Side-chain replacements in a minibinder against a Rhodococcus thioesterase

Target thioesterase: MPRVTVTLHNHAPADASEHIRRHVPHYCALEAATGAWNRVLADTLDGFDPVTDIVVVNVNSNFSRELFTEEAQLDIEATRIGTTSVTLRAGIEQGGSLAADMSVTLVQVGDGRSAARPWSPEQIASLEALRSPLPIAD

Starting binder, 94 residues: SEILDFILESLREIEDDEDVQDIYDAVLDLKDEEEPSKEDLREILDQVYAYAQDNPGEYASGNFKNLNALLSIVSIISEYLFGNGRFSLTFKKN

The two are predicted to dock like this:
Amino acid sequence: MPRVTVTLHNHAPADASEHIRRHVPHYCALEAATGAWNRVLADTLDGFDPVTDIVVVNVNSNFSRELFTEEAQLDIEATRIGTTSVTLRAGIEQGGSLAADMSVTLVQVGDGRSAARPWSPEQIASLEALRSPLPIAD
Amino acid sequence: SEILDFILESLREIEDDEDVQDIYDAVLDLKDEEEPSKEDLREILDQVYAYAQDNPGEYASGNFKNLNALLSIVSIISEYLFGNGRFSLTFKKN
């Protein structure tokens, strides 16, 4: 399970108040998460281009704490691997606390983006490396 | 109002799309009258959800700017209506 350190940003004007310049709106956190899972996929899957090789089927999010324009830890985890799909979770931690929990379900597509394309055995093996270790049974 | 201004700004980030333009025009009409009601914002949210259901995810995934614009709108309205940024956005299956 990759853990990525990023500095969160916003689009506040340079002359905005300190609070406005420090606060990270939810949509800016979503930008960081989408960038992170695409980068993880590109790094994890050989010859894979997240821009052309997937479609987004679903995005879920839950924000529980305010985020700031400071370092954050993004934990990228594969929570489900299907025949043509993968569900990735992005947990955003800042200051040692979970601030956001986001998930995306992606489907691999073939040329022309007209049909789902099954993961190859090599892709499955690579995606399995993004899983968290299974918990020890009781 | 600031929330309508943000929604309009976010919709402008999506390139020419007739269905997106229709949403933009509807939001612009709300701005001309008064502060939006919760029901007005719920209707905008419903239009964004309907747009996603009619459009394949490749539109959103192939352009980070467009995906992030849609997610931004859903997130800010969900925060206003429900007190959090919890949402589920589903795109048309290919």
């Amino acid at each position: 399970m990759p853990r990525v350190t990023v500095t969160l940003h916003n689009h506040a004007p340079a002359d905005a108040s300190e609070h406005i310049r420090r606060h990270v709106p939810h949509y800016c956190a979503l930008e960081a998460a989408t960038g992170a899972w695409n980068r993880v996929l590109a790094d994890t899957l050989d010859g894979f281009d997240p821009v052309t090789d997937i479609v987004v089927v679903n995005v879920n999010s839950n924000f529980s704490r305010e985020l700031f324009t400071e370092e954050a830890q993004l934990d990228i985890e594969a929570t489900r691997i299907g025949t043509t799909s993968v569900t990735l979770r992005a947990g955003i931690e800042q200051g040692g606390s979970l601030a956001a929990d986001m998930s995306v379900t992606l489907v691999q597509v073939g040329d022309g983006r007209s049909a789902a394309r099954p993961w190859s055995p090599e892709q499955i093996a690579s995606l399995e490396a993004l899983r968290s270790p299974l918990p020890i049974a009781d | 109002s600031e929330i309508l201004d943000f929604i309009l700004e976010s919709l402008r980030e999506i390139e020419d799309d007739e269905d997106v333009q229709d949403i933009y025009d509807a939001v612009l009409d709300l701005k001309d009258e008064e502060e939006p009601s919760k029901e007005d914002l719920r209707e905008i949210l419903d239009q964004v959800y309907a747009y996603a259901q009619d459009n394949p995810g490749e539109y959103a995934s192939g352009n980070f700017k467009n995906l992030n614009a849609l997610l931004s709108i859903v997130s800010i309205i969900s925060e206003y209506l429900f007190g959090n940024g919890r949402f589920s956005l589903t795109f048309k299956k290919n």

The site combines a helical face of the target, including His26, Tyr27, Leu30, Glu31, Thr34 and Asn38, with a strand running from Ile54 to Phe63. The starting binder lays its fourth helix against the helical face and pairs residues 87 to 91 with the strand. All structures and binding outcomes here are predictions, with no experimental measurements behind them. Each mutant is made from, and compared with, the best design so far, called the reference.

1. Does combining E79R, T90W and F91H make the binder–target association less stable? Result: Yes, the predicted association becomes much less stable. In the reference, binder Glu79 rests on target His26, Thr90 hydrogen-bonds to target Asn58, and Phe91 lies against target Val56. The mutant has no reliable pose, so the loss cannot be traced to one replacement. The starting design remains the reference.

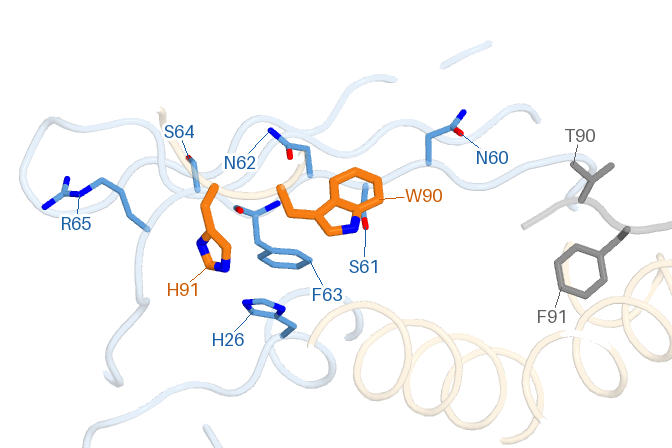
T90W and F91H laid onto the reference pose, with old side chains gray, new ones orange, and target residues, including His26, Asn60 and Phe63, blue. The close-ups each come from a single predicted structure, whose polar contacts are dashed; only those that persist from model to model count as bonds in the text.

2. Would you keep the mutant with E58R and L71K or drop it? Result: Drop it; predicted binding suffers badly. Binder Glu58 only grazes target Val55 and Arg113, whereas Leu71 sits against target Val59. Burying a lysine beside that valine could be costly, as could bringing two arginines together, but no dependable complex emerges to tell these apart.

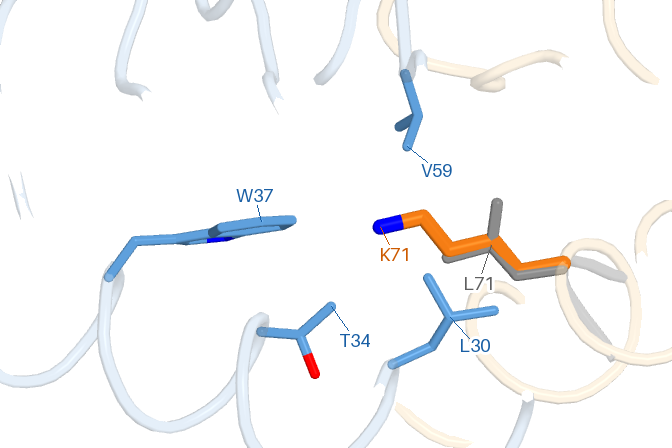
L71K overlaid on the reference pose, with target Leu30, Thr34, Trp37 and Val59.

3. Do F64Y, L71K and F87D together push affinity up or down? Result: Far down, by prediction, so the reference stays. Binder Phe64 contacts target Asn38, Leu71 meets target Val59, and Phe87 covers target Leu30, Val59 and Ser61. The mutant cannot be placed with confidence, plausibly because two charges now face a largely nonpolar patch.

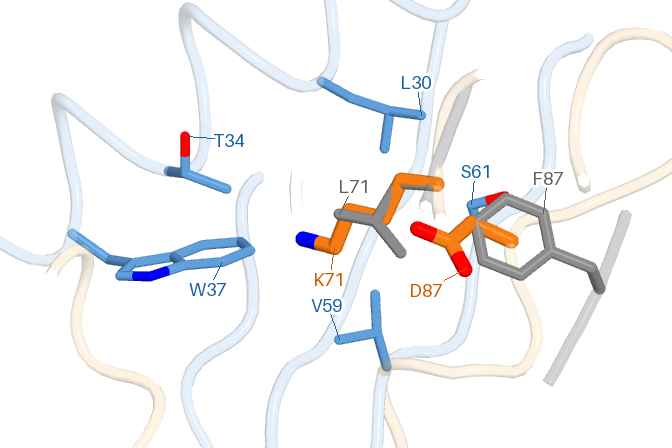
F87D and L71K on the reference pose, with target Leu30, Trp37, Val59 and Ser61.

4. What is the binding consequence of S75T? Result: Reduced predicted binding, and the replacement is set aside. Binder Ser75 lightly brushes target His26 and Leu30. Threonine settles against that histidine, and binder Leu71 gains contact with target Leu30. However, binder Ser61 leaves target Val55, and binder Asn68 loses its hydrogen bond to target Thr34. The added methyl group may shift the helix, tightening one spot at the expense of others.

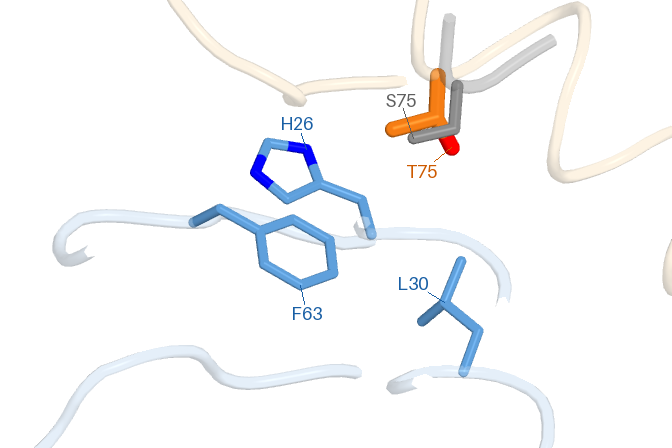
S75T with target His26, Leu30 and Phe63.

5. True or false: N68Y with F91L would boost affinity? Result: False; computed affinity goes down, and neither is kept. Binder Asn68 touches target Glu31 and hydrogen-bonds to target Thr34, a geometry the much longer tyrosine is unlikely to reproduce. Leucine at 91 offers target Val56 less surface than phenylalanine. With the mutant's pose uncertain, both explanations are tentative.

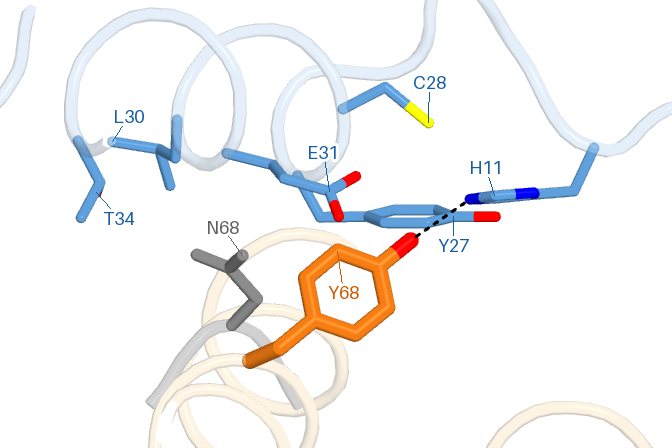
N68Y with target Tyr27, Leu30, Glu31 and Thr34.

6. Does pairing G62R with L89W make the association less stable? Result: Yes, the modelled association is far less stable, and the reference holds. Binder Gly62 just reaches target Val51, while the Leu89 backbone hydrogen-bonds to target Asn58 and Val59. Both replacements add bulk, which might obstruct the helix or the strand pairing, though no trustworthy pose shows this.

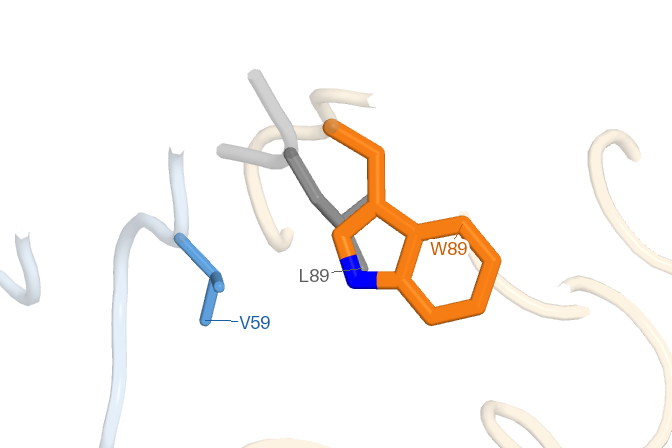
L89W beside target Val59.

7. Would you keep or drop the mutant carrying G62W, S88Q and N94E? Result: Drop it; binding is expected to suffer greatly. Binder Ser88 hydrogen-bonds to target Asn58 and Asn60, and Asn94 to the backbone of target Arg113. Longer side chains may miss these partners, and tryptophan may not fit where glycine sits. The mutant finds no convincing placement.

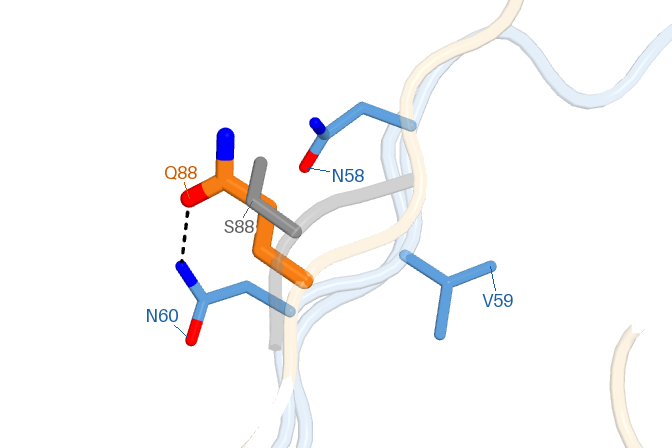
S88Q with target Asn58, Val59 and Asn60.

8. In your opinion, do F64Y, N68H and F91Y push affinity up or down? Result: Sharply down in the prediction, so none is carried forward. The binder rings facing target Asn38 and Val56 each gain a hydroxyl, which needs room and a polar partner. Histidine also replaces the asparagine that bonds to target Thr34. Any of these could contribute, and the new contacts are unresolved.

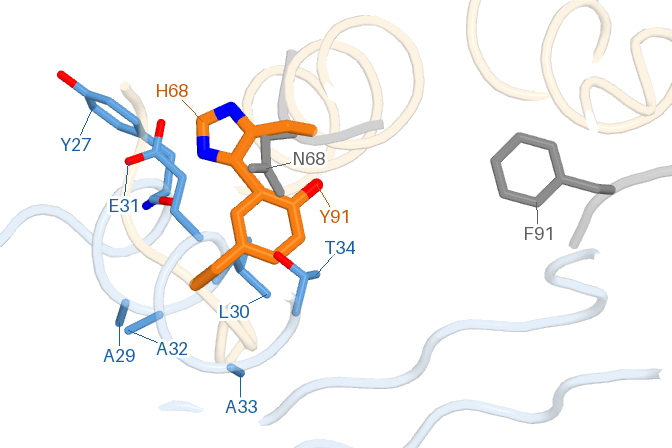
F91Y and N68H superposed on the reference pose, with target Tyr27, Leu30, Glu31 and Thr34.

9. How would you summarise the effect of N68E with G85N? Result: Greatly reduced predicted binding, leaving the reference unchanged. Glutamate at 68 would put a negative charge next to target Glu31. Binder Gly85, whose backbone bonds to target Ser61, may allow a loop shape that suits asparagine less well. Without a reliable pose, neither idea can be checked.

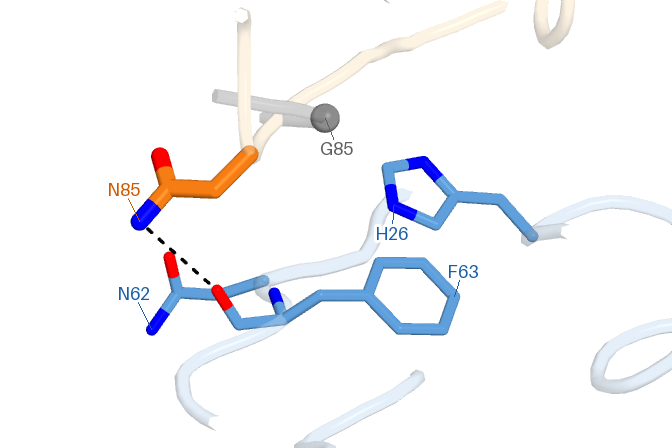
G85N with target His26, Asn62 and Phe63.

10. True or false: I76E with R86S would boost affinity? Result: True, predicted affinity goes up, and this mutant becomes the reference. Binder Ile76 has no steady target contact, but Glu76 lies against target Tyr27. Position 86 only skims the target before and after. Elsewhere, binder Gly57 gains a backbone hydrogen bond with target Val56, Glu58 a salt bridge with target Arg113, and Tyr59 contact with target Val51. Binder Ser61 loses target Val55, and Gly85 its bond to target Ser61. The benefit may come from this broader resettling, and neither replacement can take sole credit.

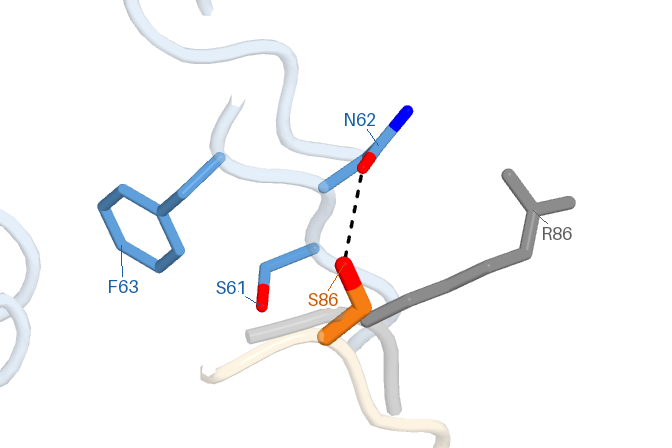
R86S with target Ser61, Asn62 and Phe63.

11. Does E76L make the association less stable? Result: No, the computed association becomes more stable, and Leu76 enters the reference. Both side chains contact target Tyr27, but leucine probably suits an aromatic ring better than a carboxylate does. Shape or context may matter too, since the earlier isoleucine makes no lasting contact. Binder Asn84 and Asn94 gain hydrogen bonds to the backbones of target Phe63 and Arg113, respectively, while binder Tyr59 leaves target Val51.

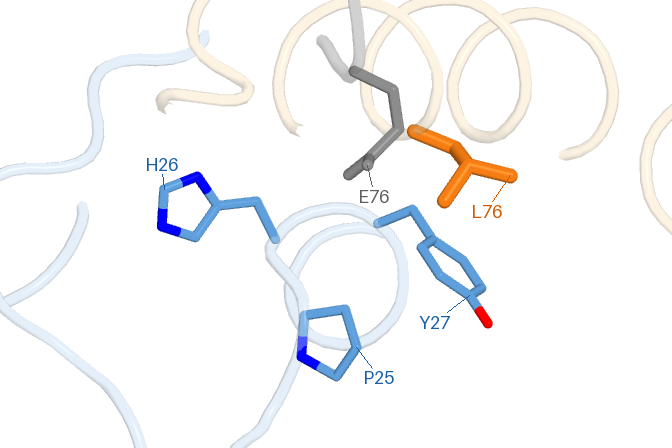
E76L with target Pro25, His26 and Tyr27.

12. Would you keep the mutant with N84Y, G85Y and F87N or drop it? Result: Drop it; modelled binding suffers severely. Binder Asn84 bonds to the backbone of target Phe63, and the Gly85 backbone to target His26. Two tyrosines could distort this loop, while asparagine at 87 removes the ring covering target Leu30 and Val59. No well-defined complex results.

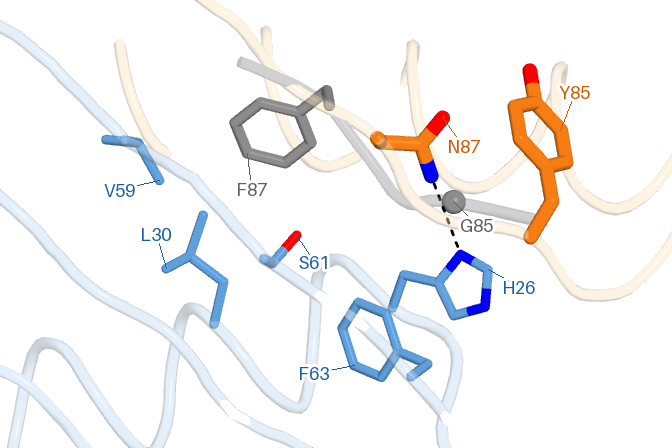
F87N and G85Y with target His26, Leu30, Val59, Ser61 and Phe63.

13. Which way do E79Y and S88I push affinity? Result: Down, by a large predicted margin, and the reference stands. Binder Glu79 leans on target His26 and hydrogen-bonds to its backbone, while Ser88 bonds to target Asn60. Isoleucine has no side-chain hydrogen-bonding group, and tyrosine mimics a carboxylate poorly. Lost polar contacts are a reasonable guess, although the mutant's placement is uncertain.

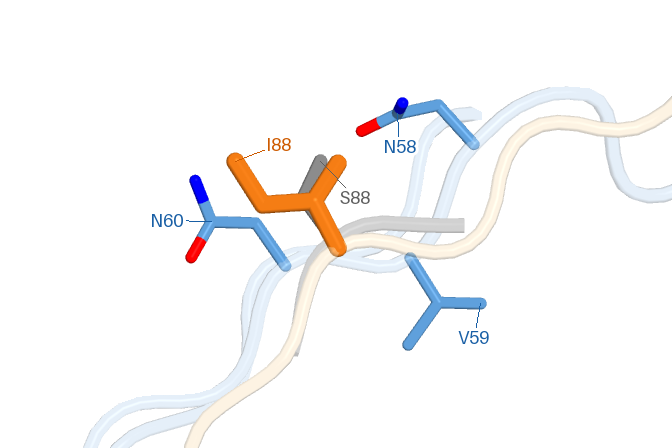
S88I with target Asn58, Val59 and Asn60.

14. What is the binding consequence of S10K, Y59F and N94V together? Result: Greatly enhanced predicted binding, and all three join the reference. Binder Tyr59 has no steady contact, whereas Phe59 nestles among target Trp37, Asn38, Leu41, Pro50, Ile54, Val56 and Leu106. Removing the hydroxyl plausibly lets the ring enter this mostly nonpolar pocket. Binder Val94 trades a hydrogen bond to target Arg113 for packing against target Val109, Ala115 and Ala116. Binder Lys10 reaches target Tyr27, unlike the serine before it. Meanwhile, binder Ser75 and Leu76 lose their packing on that tyrosine, and Leu67 on target Val56. The separate contributions are unknown.

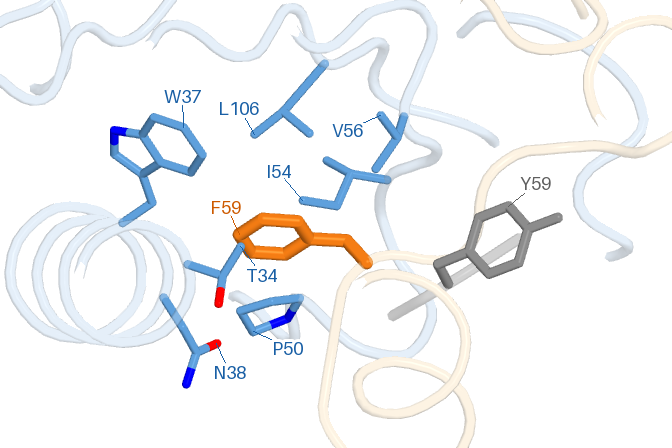
Y59F with target Trp37, Asn38, Pro50, Ile54, Val56 and Leu106.

15. True or false: F64K would boost affinity? Result: False; predicted affinity falls steeply, so Phe64 stays. The phenylalanine rests on target Thr34, while lysine merely grazes target Gly35. Binder Phe59 also loses target Trp37 and Pro50, and binder Lys10 loses target Tyr27. This suggests that the ring at 64 helps seat other parts of the interface.

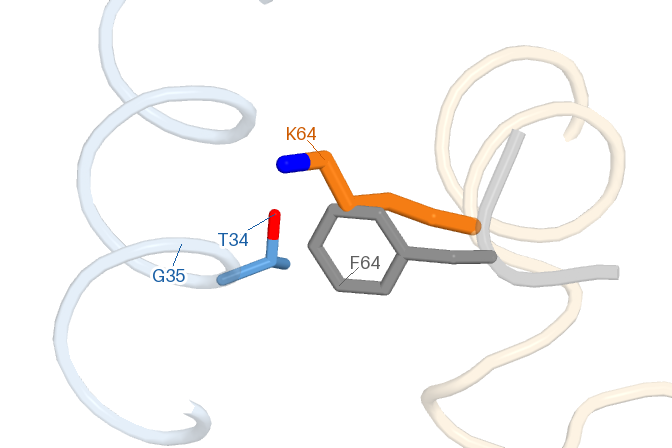
F64K with target Thr34 and Gly35.

16. Does L89K make the association less stable? Result: Yes, far less stable in the model, and leucine is retained. Binder Leu89 bonds to target Asn58 and Val59 through its backbone, which lysine could also do, so these contacts do not explain why the mutant lacks a reliable pose. A medium-sized nonpolar side chain may hold the strand in place, consistent with the earlier mutant containing L89W.

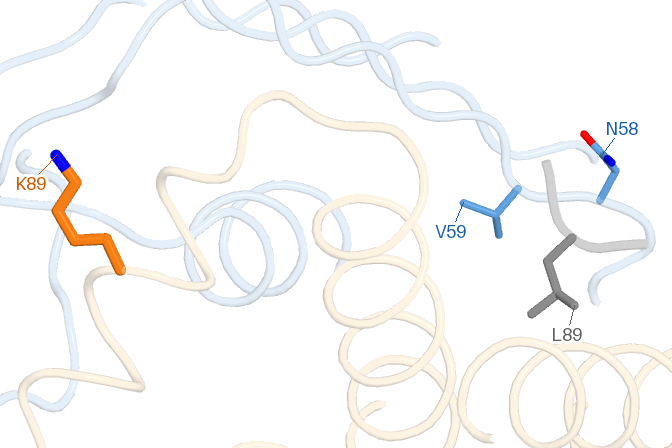
L89K placed on the reference pose, with target Asn58 and Val59.

17. Would you keep or drop the mutant combining L67K, F87D and F91Y? Result: Drop it; computed binding suffers heavily. Binder Leu67 lightly touches target Thr34, Val56 and Val59, while Phe87 and Phe91 cover target valines at either end of the paired strand. Two charges and a hydroxyl probably suit this greasy surface poorly, but there is no credible pose to apportion the loss.

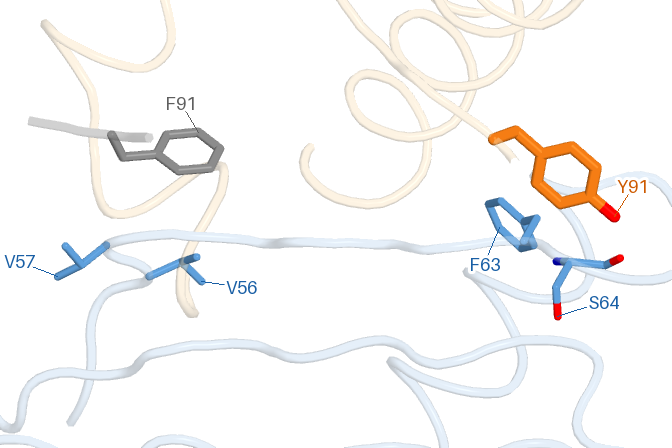
F91Y laid over the reference pose, with target Val56, Val57, Phe63 and Ser64.

18. Do K93R and V94Q push affinity up or down? Result: Far down, as modelled, and both are discarded. Binder Lys93 lies along target Val57, which arginine scarcely reaches. Gln94 loses valine's contacts with target Val109, Ala115 and Ala116. Binder Lys10 swaps target Tyr27 for a salt bridge with target Glu31, and binder Ala60 and Phe64 gain target Ile54 and Trp37, respectively, but Phe59 loses target Trp37 and Asn38. The new contacts apparently cannot offset the looser tail and pocket.

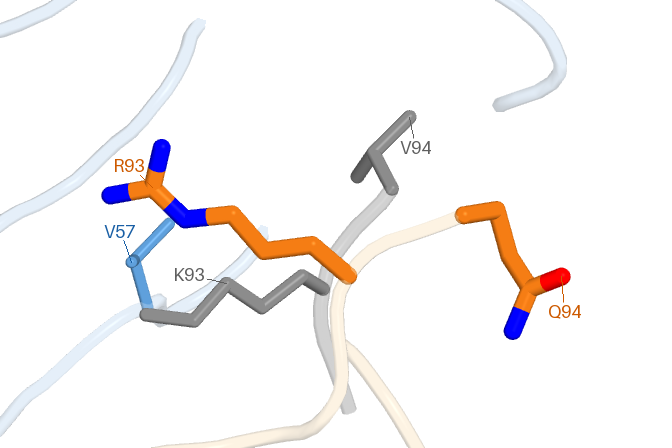
V94Q and K93R with target Val57, the reference binder laid onto the mutant's pose.

The best design overall is mutant 14, predicted to bind far better than the start. It carries S10K, Y59F, I76L, R86S and N94V.

Final binder: SEILDFILEKLREIEDDEDVQDIYDAVLDLKDEEEPSKEDLREILDQVYAYAQDNPGEFASGNFKNLNALLSIVSLISEYLFGNGSFSLTFKKV

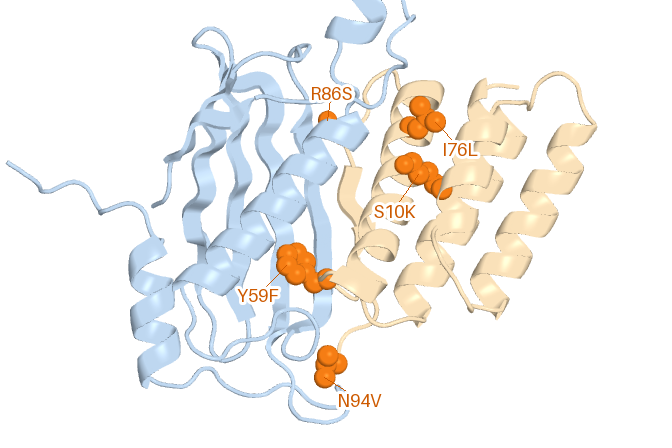
The whole final complex, with the target pale blue, the binder pale orange, and side chains that differ from the start as orange spheres.

What does this target want from a binder? The predictions favor backbone pairing with the target's strand, surrounded by nonpolar packing. Binder Gly57, Phe87, Leu89 and Phe91 supply the pairing, while Leu71, Phe87 and Phe91 cover target Leu30, Val56, Val57 and Val59. The favored design also has phenylalanine at 59 in the pocket by target Trp37, phenylalanine at 64 against target Thr34, and valine at 94 against target Val109, Ala115 and Ala116. Small polar residues at binder positions 68, 88 and 90 provide hydrogen bonds, and binder Phe6, Lys10 and Ser72 meet target Tyr27.

Single replacements support Phe64 and Leu89 over lysine, Ser75 over threonine, and Leu76 over glutamate. The other preferences rest on contacts or combined replacements and are less certain. Overall, the predictions favor keeping charges and extra polar groups off the nonpolar patches, and avoiding added bulk at binder positions 62, 68, 85 and 88.